Refining a Minibinder against a Thioredoxin-Dependent Peroxiredoxin

Target, a thioredoxin-dependent peroxiredoxin from Agaricomycetes (possibly one domain of the full protein): MSKLIGKEAPVITLPDSNGEVFSFKPGQLGIPTVLFFYPESGSYGCTRQACQLRDAVAQKNTFRPGKLQLIGISSDPVEKQKAFVDREKLTYPVLSDIKREAISAYHVGTGMLGLVDTARVTFVIDKKGIVRDALDATMNYGAHTKFVEKWLEKLDAEDASGST

Starting binder, an 83-residue minibinder: EEEVFESREEVYKAMYKLLKYMQRRIAEYPGLDEEEIDKIFDKIAEIFEEAFESDDLEVRIEKYREIRKLAKLIDKLIKKYLQ

Backbone model:
Amino acid sequence: MSKLIGKEAPVITLPDSNGEVFSFKPGQLGIPTVLFFYPESGSYGCTRQACQLRDAVAQKNTFRPGKLQLIGISSDPVEKQKAFVDREKLTYPVLSDIKREAISAYHVGTGMLGLVDTARVTFVIDKKGIVRDALDATMNYGAHTKFVEKWLEKLDAEDASGST
Amino acid sequence: EEEVFESREEVYKAMYKLLKYMQRRIAEYPGLDEEEIDKIFDKIAEIFEEAFESDDLEVRIEKYREIRKLAKLIDKLIKKYLQ
């Protein structure tokens, strides 16, 4: 269980796939964020996860643009993130965490009994910047998309019932 | 089946090597049915979870054999695609 659940998400300042500084400041946009850490850009599982999440969030945002922010992070260099984004036509920031600053701040560990240097961990962060849940499942890339889809439904239900 | 393993860690590492093999093979063929491959990897994830939860070497070897069968299935899917 992540130590961050119920707490304000750590701030992230990292280069994106174009080498431009990207800042995630929890709560700043007033919309929820799905933030996923993954082992390696270009591997099969990471590619499927990145594409499935792109599609799930795009479907959500088609009816209400700007309703959800999606951010991907790995320790790959900017050039590798650029190749990954371009090849897979990803539509969201993919950040380069070479120094493992965000990986450390989010307490992302190793995966598969240490065989994978960066675990696959997905955080759901609400519109106030609070971590609501996290899924740590390095092998099962498909579980992350289901986890996110479930939370997107839950957050919609919360907005509908609590709207002012 | 034919492999000799002395520890649970050796078995898990062998399972991981097969996983990396399967991922590399399917990445070479982006025209493969992605949903069919996703279902195979869902099963692989279940097998890894069951192997990780077991303290019994023989159970973990059994899970390795299940992974080998799925690797053979992927090889068959690639052969069929190339025909």
């Amino acid at each position: 269980m992540s130590k961050l659940i119920g707490k304000e998400a750590p701030v992230i300042t990292l280069p994106d796939s174009n080498g431009e500084v990207f800042s995630f400041k929890p709560g700043q946009l007033g919309i929820p964020t799905v933030l996923f850490f993954y082992p390696e850009s270009g591997s099969y599982g990471c590619t499927r996860q990145a594409c499935q999440l792109r599609d799930a969030v795009a479907q959500k945002n088609t009816f209400r643009p700007g309703k959800l922010q999606l951010i991907g992070i790995s320790s790959d260099p900017v050039e590798k993130q650029k190749a990954f984004v371009d090849r897979e036509k990803l539509t969201y920031p993919v950040l380069s965490d070479i120094k493992r600053e965000a990986i450390s701040a989010y307490h992302v560990g190793t995966g598969m009994l240490g065989l994978v240097d960066t675990a696959r961990v997905t955080f759901v962060i609400d519109k106030k910047g609070i971590v609501r849940d996290a899924l740590d499942a390095t092998m099962n890339y498909g579980a992350h998309t289901k986890f996110v889809e479930k939370w997107l439904e839950k957050l919609d239900a919360e907005d509908a019932s609590g709207s002012t | 089946e034919e492999e000799v393993f002395e520890s649970r860690e050796e078995v898990y590492k062998a399972m991981y090597k097969l996983l990396k093999y399967m991922q590399r093979r399917i990445a070479e063929y982006p025209g493969l049915d992605e949903e069919e491959i996703d279902k195979i990897f869902d099963k692989i994830a279940e097998i890894f979870e069951e192997a990780f939860e077991s303290d019994d070497l023989e159970v973990r070897i059994e899970k390795y054999r299940e992974i080998r069968k799925l690797a053979k299935l992927i090889d068959k899917l690639i052969k069929k695609y190339l025909q």

Peroxiredoxins are enzymes that break down peroxides using a reactive cysteine. The binder meets this one with its first two helices. The target's side of the interface is largely greasy and aromatic: Met112, Leu113, Leu115 and Val116 form one stretch, Met139, Asn140 and Tyr141 another, and Tyr44 is touched by several binder residues. Arg48 and Gln52 add a polar, partly charged area.

On the binder, helix 1 places Tyr12, Tyr16 and Leu19 on the methionine and leucine stretch, and Gln23 and Ile26 on Tyr44. Helix 2 places Glu34 and Asp38 at Arg48, Ile37 and Phe41 on Tyr44, and Ile44, Ala45, Phe48 and Phe52 along the greasy remainder.

Nothing here was measured in a laboratory: the structures and the outcomes alike come from a structure prediction model. Each variant is compared with the parent sequence, meaning the best design so far, and replaces it only if its predicted binding is better.

1. Status of p.Ile44Trp + p.Phe48Trp: predicted affinity diminished versus the parent sequence. Both positions are on helix 2, where Ile44 packs against target Met139 and Phe48 against target Met112. Trp44 touches both methionines and Trp48 keeps Met112, so the local contacts survive. The losses are on helix 1: Tyr12 gives up Leu115, Leu19 gives up Met112, and Gln23 gives up Tyr44. Perhaps the added bulk disturbs the neighboring helix, though the pair cannot show which tryptophan matters more. The parent sequence stays as it was.

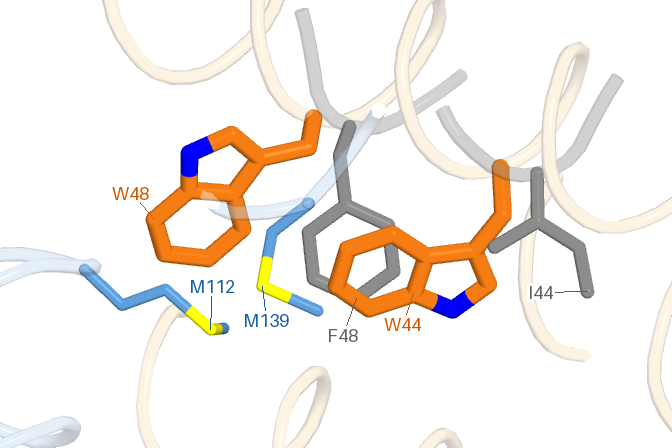
Close-up of p.Ile44Trp + p.Phe48Trp, with the old side chains in gray, the new ones in orange, and target Met112 and Met139 in blue. The close-ups each come from a single predicted structure, whose polar contacts are dashed; some don't hold up in repeat predictions, and the text doesn't count them.

2. The short version for p.Tyr12Phe + p.Phe48Arg: likely much worse binding. In the parent, Tyr12 on helix 1 rests on target Leu113 and Leu115, while Phe48 on helix 2 covers target Met112. The model cannot place this variant with confidence, so its new contacts are unknown. Arginine brings a positive charge to a spot where the parent offers a greasy ring to a methionine, which makes it the likelier problem, but the two swaps are not separated. The parent is retained.

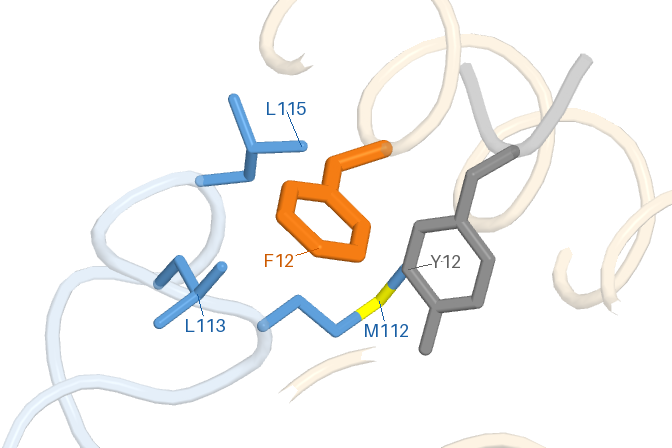
Close-up of p.Tyr12Phe near target Met112, Leu113 and Leu115.

3. Model output for p.Tyr12Leu + p.Ile26Val: predicted binding to the target is about unaltered. Both swaps are on helix 1. Leu12 still packs on target Leu113 and Leu115, and Val26 still packs on target Tyr44, just as the original residues do. Elsewhere, Phe52 picks up Met112 while Ile44 lets go of Met139. The likely reason for the tie is that both replacements remain greasy and keep their contacts. With no predicted gain, neither swap is carried forward.

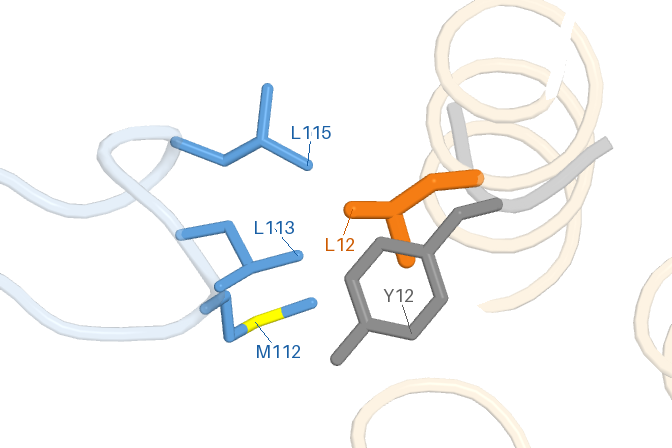
Close-up of p.Tyr12Leu with target Met112, Leu113 and Leu115.

4. Predicted binding of the target by this binder after p.Leu19Phe + p.Phe41Trp deteriorates. Leu19, on helix 1, bridges target Met112 and Met139 in the parent; Phe19 holds only Met139. On helix 2, Trp41 keeps both of Phe41's partners, target Tyr44 and Tyr141. Gln23 also loses Tyr44, and Ile44 loses Met139. Two larger rings may fit less well among these residues, but the share owed to each swap is unknown. The next variant starts from the same parent.

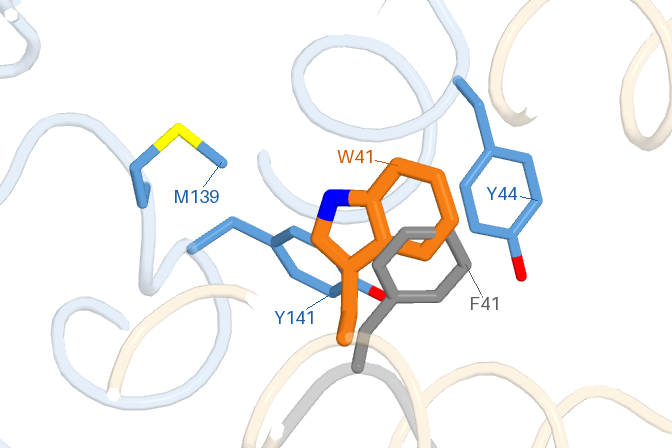
Close-up of p.Phe41Trp with target Tyr44, Met139 and Tyr141.

5. Predicted binding by the p.Gln23Met + p.Ile26Tyr variant trails that of the parent sequence by a wide margin. These helix 1 neighbors both pack on target Tyr44. No reliable arrangement emerges for the variant, so what Met23 and Tyr26 would touch cannot be read. Tyrosine is much bulkier than isoleucine and may not fit in its place, whereas methionine is close to glutamine in size but lacks its polar end. Either change could be responsible. The parent sequence is kept.

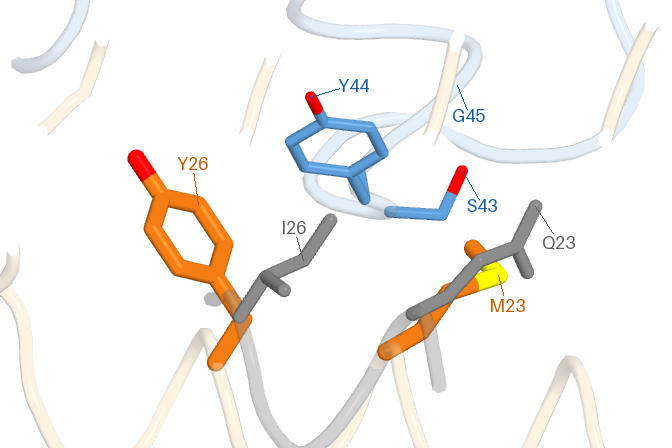
Close-up of p.Gln23Met + p.Ile26Tyr beside target Ser43, Tyr44 and Gly45.

6. Once p.Tyr16Trp + p.Glu34Asp is made, the interaction with the target is predicted to be severely undermined. Tyr16, on helix 1, spans target Met112, Leu115 and Val116. Glu34, on helix 2, packs on target Arg48 and forms a salt bridge with it. Aspartate keeps the negative charge but on a shorter side chain, and tryptophan is larger than tyrosine, so a poorer fit at either position is plausible. The variant has no trustworthy pose to settle the matter. The parent does not change.

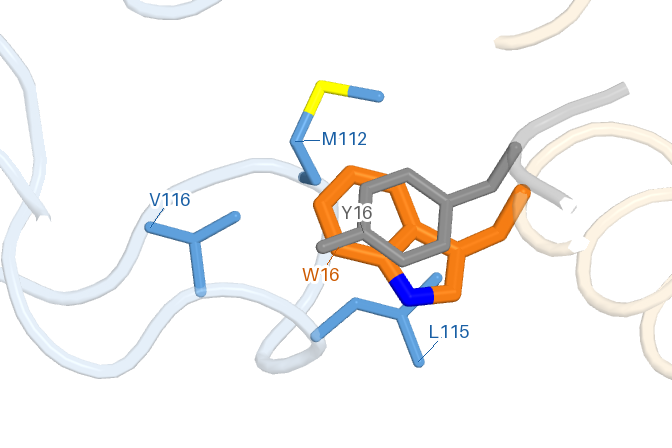
Close-up of p.Tyr16Trp with target Met112, Leu115 and Val116.

7. Status of p.Tyr12Trp + p.Glu34Ser: predicted affinity diminished versus the parent sequence. Tyr12 contributes packing on target Leu113 and Leu115 from helix 1; Glu34 contributes packing and a salt bridge at target Arg48 from helix 2. Serine is short and uncharged, so it cannot make that salt bridge, which may be part of the cost. The larger ring at position 12 may contribute too. The model is unsure how this variant sits, and the parent goes forward untouched.

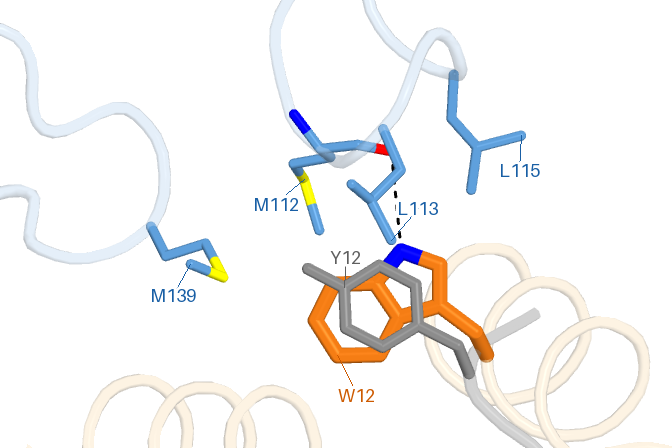
Close-up of p.Tyr12Trp with target Met112, Leu113, Leu115 and Met139.

8. The short version for p.Lys13Val + p.Phe41Tyr: likely worse binding. Lys13, on helix 1, makes only marginal contact with target Leu115, and Val13 has no steady contact at all. On helix 2, Tyr41 keeps target Tyr44 and Tyr141 and even adds Met139. Against that, Gln23 loses Tyr44. Tyrosine differs from phenylalanine by one polar hydroxyl, which may be unwelcome here, but the contacts alone do not explain the drop. The parent remains in place.

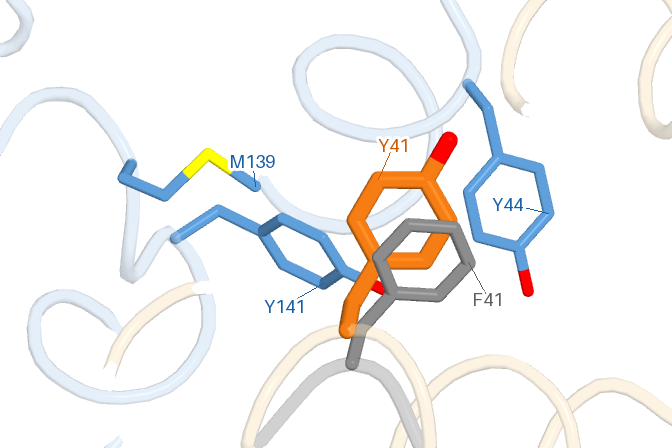
Close-up of p.Phe41Tyr with target Tyr44, Met139 and Tyr141.

9. Model output for p.Asp38Gly + p.Ala45Val: strongly impaired predicted binding to the target. Asp38, on helix 2, does several jobs in the parent: a salt bridge with target Arg48, hydrogen bonds to target Gln52 and Tyr141, and packing on Tyr141. Glycine has no side chain to do any of them, which is the most direct explanation. Ala45, further along the helix, packs on target Met139 and Asn140, and the bulkier valine could also hurt. The variant's own pose is too uncertain to divide the blame. The parent is still the reference.

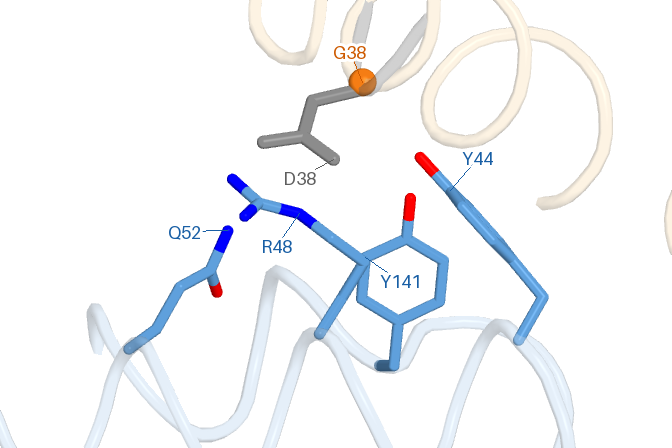
Close-up of p.Asp38Gly, laid onto the parent's pose, with target Tyr44, Arg48, Gln52 and Tyr141.

10. Predicted binding of the target by this binder after p.Ile26Asp + p.Glu34Tyr deteriorates. Ile26 offers target Tyr44 a greasy surface from helix 1; aspartate puts a negative charge there instead, a poor match for packing on a ring. On helix 2, Tyr34 lacks the charge that lets Glu34 pair with target Arg48. Either loss could matter, and the model offers no dependable pose to tell them apart. Neither swap is kept.

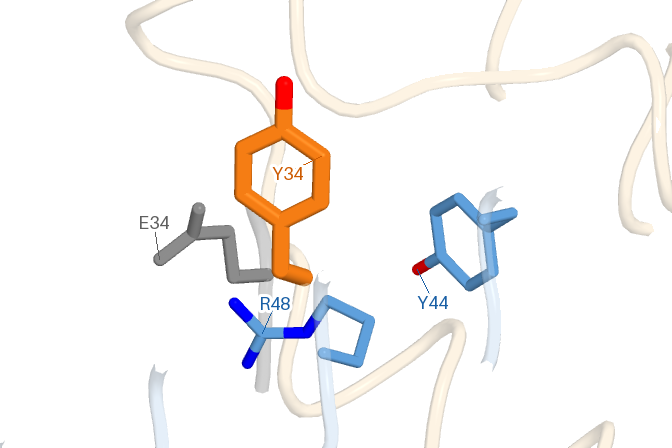
Close-up of p.Glu34Tyr with target Tyr44 and Arg48.

11. Predicted binding by the p.Ile26Asn + p.Phe48Leu variant falls far behind that of the parent sequence. Ile26 packs on target Tyr44 and Phe48 on target Met112. Asparagine is polar where the parent is greasy, while leucine stays greasy but gives up the ring. The polar swap looks the more disruptive, though this pair alone cannot prove it, and the predicted placement is unreliable. The parent carries on.

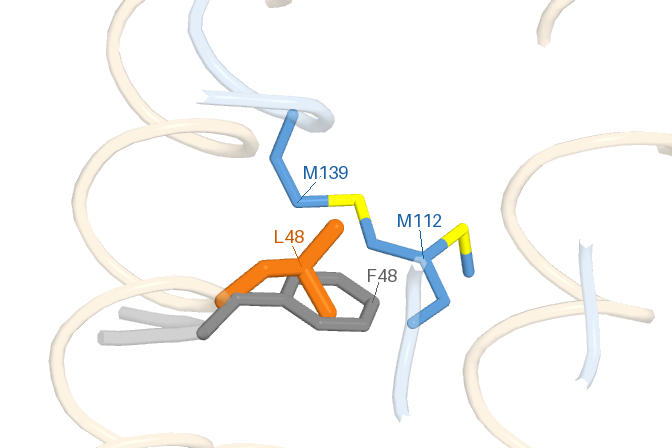
Close-up of p.Phe48Leu with target Met112 and Met139.

12. Once p.Tyr12Lys + p.Ile26Leu is made, the interaction with the target is predicted to be preserved about as in the parent sequence. Lys12 still packs on target Leu113 and Leu115, and its side chain adds a hydrogen bond to the backbone of Leu113. Leu26 keeps target Tyr44. Ile44 loses Met139. Lysine's long, partly greasy chain probably lets it stand in for tyrosine. A tie does not displace the parent.

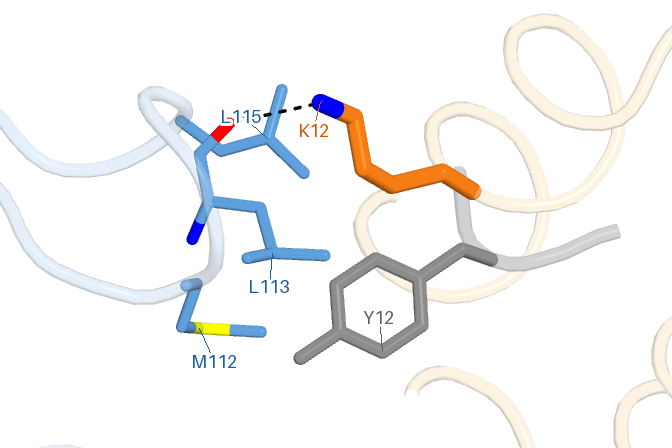
Close-up of p.Tyr12Lys with target Met112, Leu113 and Leu115.

13. Status of p.Tyr12Phe + p.Phe41Val: predicted affinity strongly diminished versus the parent sequence. Tyr12 packs on target Leu113 and Leu115, Phe41 on target Tyr44 and Tyr141. Valine is smaller and has no ring to set against those two tyrosines, so it is the likelier culprit. Losing the hydroxyl at position 12 explains less, since leucine lacks it too and held level in variant 3. The pose is not clear enough to confirm this. The parent stands.

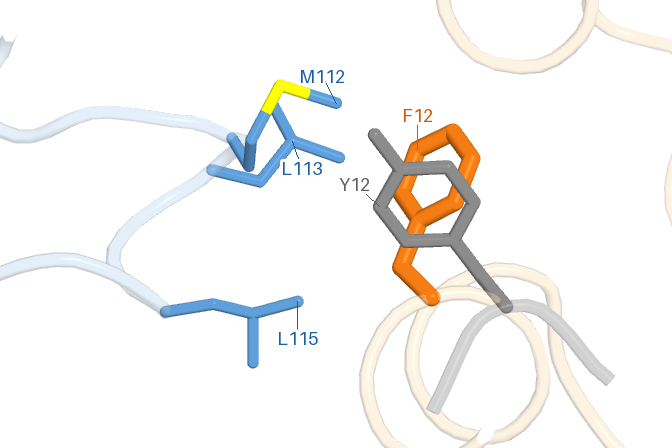
Close-up of p.Tyr12Phe, from the pair with p.Phe41Val, with target Met112, Leu113 and Leu115.

14. The short version for p.Tyr12Glu + p.Phe41Ile: likely much worse binding. The positions are the same as in the previous variant. Glutamate sets a negative charge against target Leu113 and Leu115, and isoleucine, like valine, removes the ring that faces target Tyr44 and Tyr141. Both changes are plausible causes, and without a confident pose they cannot be ranked. The parent sequence is again retained.

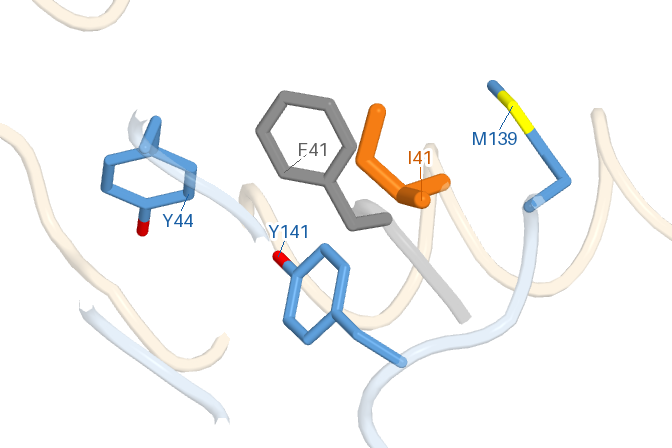
Close-up of p.Phe41Ile with target Tyr44, Met139 and Tyr141.

15. Model output for p.Ile26Leu + p.Phe48Leu: predicted binding to the target is about unaltered. Leu26 keeps target Tyr44, while Leu48 moves from Met112 to Met139. Gln23 gains a hydrogen bond to the backbone of target Gly45 and Phe52 gains Met112; Tyr12 loses Leu115 and Ile44 loses Met139. The comparison with variant 11 is useful: Leu48 is common to both, so the large loss there traces to asparagine at position 26, where a greasy residue seems to be needed. The parent does not move.

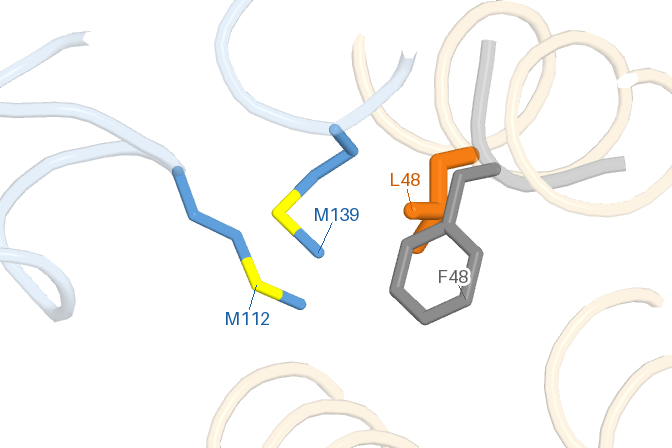
Close-up of p.Phe48Leu, from the pair with p.Ile26Leu, with target Met112 and Met139.

16. Predicted binding of the target by this binder after p.Ala27Met + p.Glu34His improves. Ala27, on helix 1, has no steady contact in the parent; Met27 packs on target Ser43 and Tyr44. On helix 2, His34 gives up the salt bridge with target Arg48 but still packs on it, and adds packing and a hydrogen bond to Tyr44. Fuller coverage of Tyr44 is the probable reason, with credit shared between the swaps. Both enter the new parent sequence.

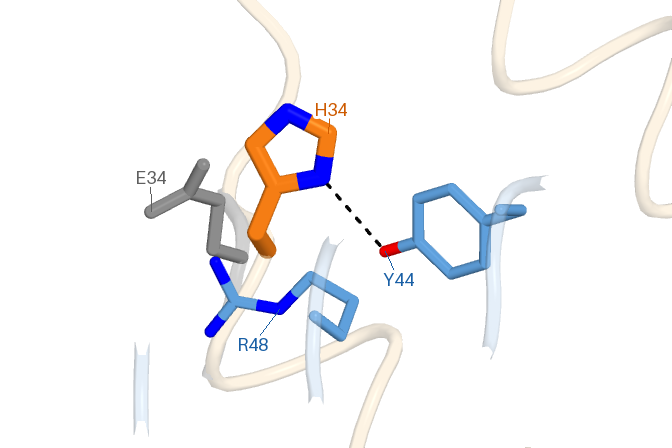
Close-up of p.Glu34His with target Tyr44 and Arg48.

17. Predicted binding by the p.Gln23Glu + p.Phe52Met variant surpasses that of the parent sequence, which now includes Met27 and His34. Glu23, on helix 1, packs on target Tyr44 as Gln23 does, and Met52, on helix 2, packs on target Leu113 as Phe52 does. Since the listed partners are the same before and after, the contacts do not explain the gain, and neither swap can be singled out. Both are carried forward.

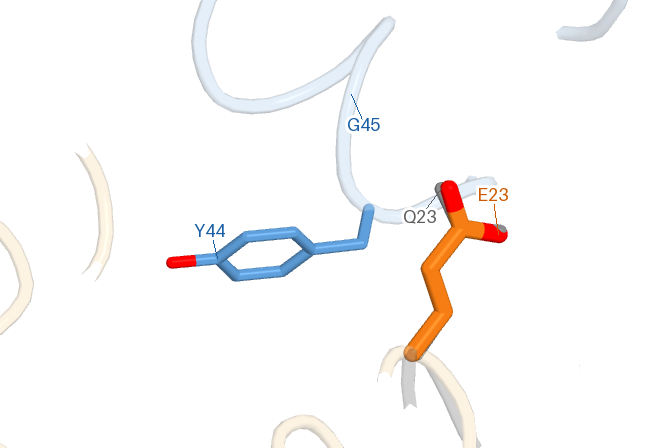
Close-up of p.Gln23Glu with target Tyr44 and Gly45.

The best design overall combines p.Gln23Glu, p.Ala27Met, p.Glu34His and p.Phe52Met. Its interface is modelled with confidence, and its predicted binding is far better than the starting binder's. Final binder: EEEVFESREEVYKAMYKLLKYMERRIMEYPGLDHEEIDKIFDKIAEIFEEAMESDDLEVRIEKYREIRKLAKLIDKLIKKYLQ

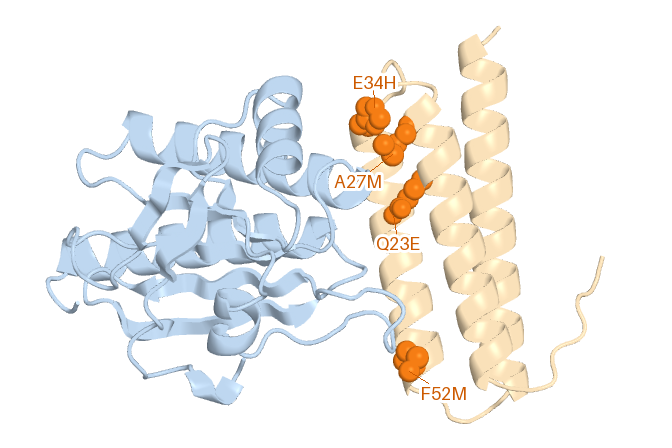
The whole final complex, with the target in pale blue, the binder in pale orange, and the side chains that differ from the start as orange spheres.

What does this target want from a binder? The predictions favor dense coverage of Tyr44. In the final model it is touched by Glu23, Ile26, Met27, His34, Ile37 and Phe41. Position 26 should be greasy and of moderate size: valine and leucine hold level, asparagine is costly, and aspartate and tyrosine appear only in losing pairs. Position 41 favors phenylalanine, as every pair that replaces it, whether with a larger, smaller or more polar residue, is predicted to bind less well.

Along Met112, Leu113, Leu115, Val116 and Met139, the predictions favor greasy or long side chains. Position 12 is adaptable, accepting leucine or lysine, while its other replacements were tried only beside other risky swaps. Position 48 tolerates leucine, but arginine and tryptophan sit in losing pairs. Tyr16, Leu19 and Ile44 are best left alone, on the thinner evidence of one losing pair each. Methionine at position 52 belongs to a winning pair.

Near Arg48, keeping Asp38 looks wise, since it supplies a salt bridge and hydrogen bonds, though its one replacement came together with a change at Ala45. Position 34 need not be acidic: histidine sits in a winning pair, while aspartate, serine and tyrosine sit in losing ones. The main things to avoid are polar groups at position 26, loss of the ring at position 41, and extra bulk where the fit is already close.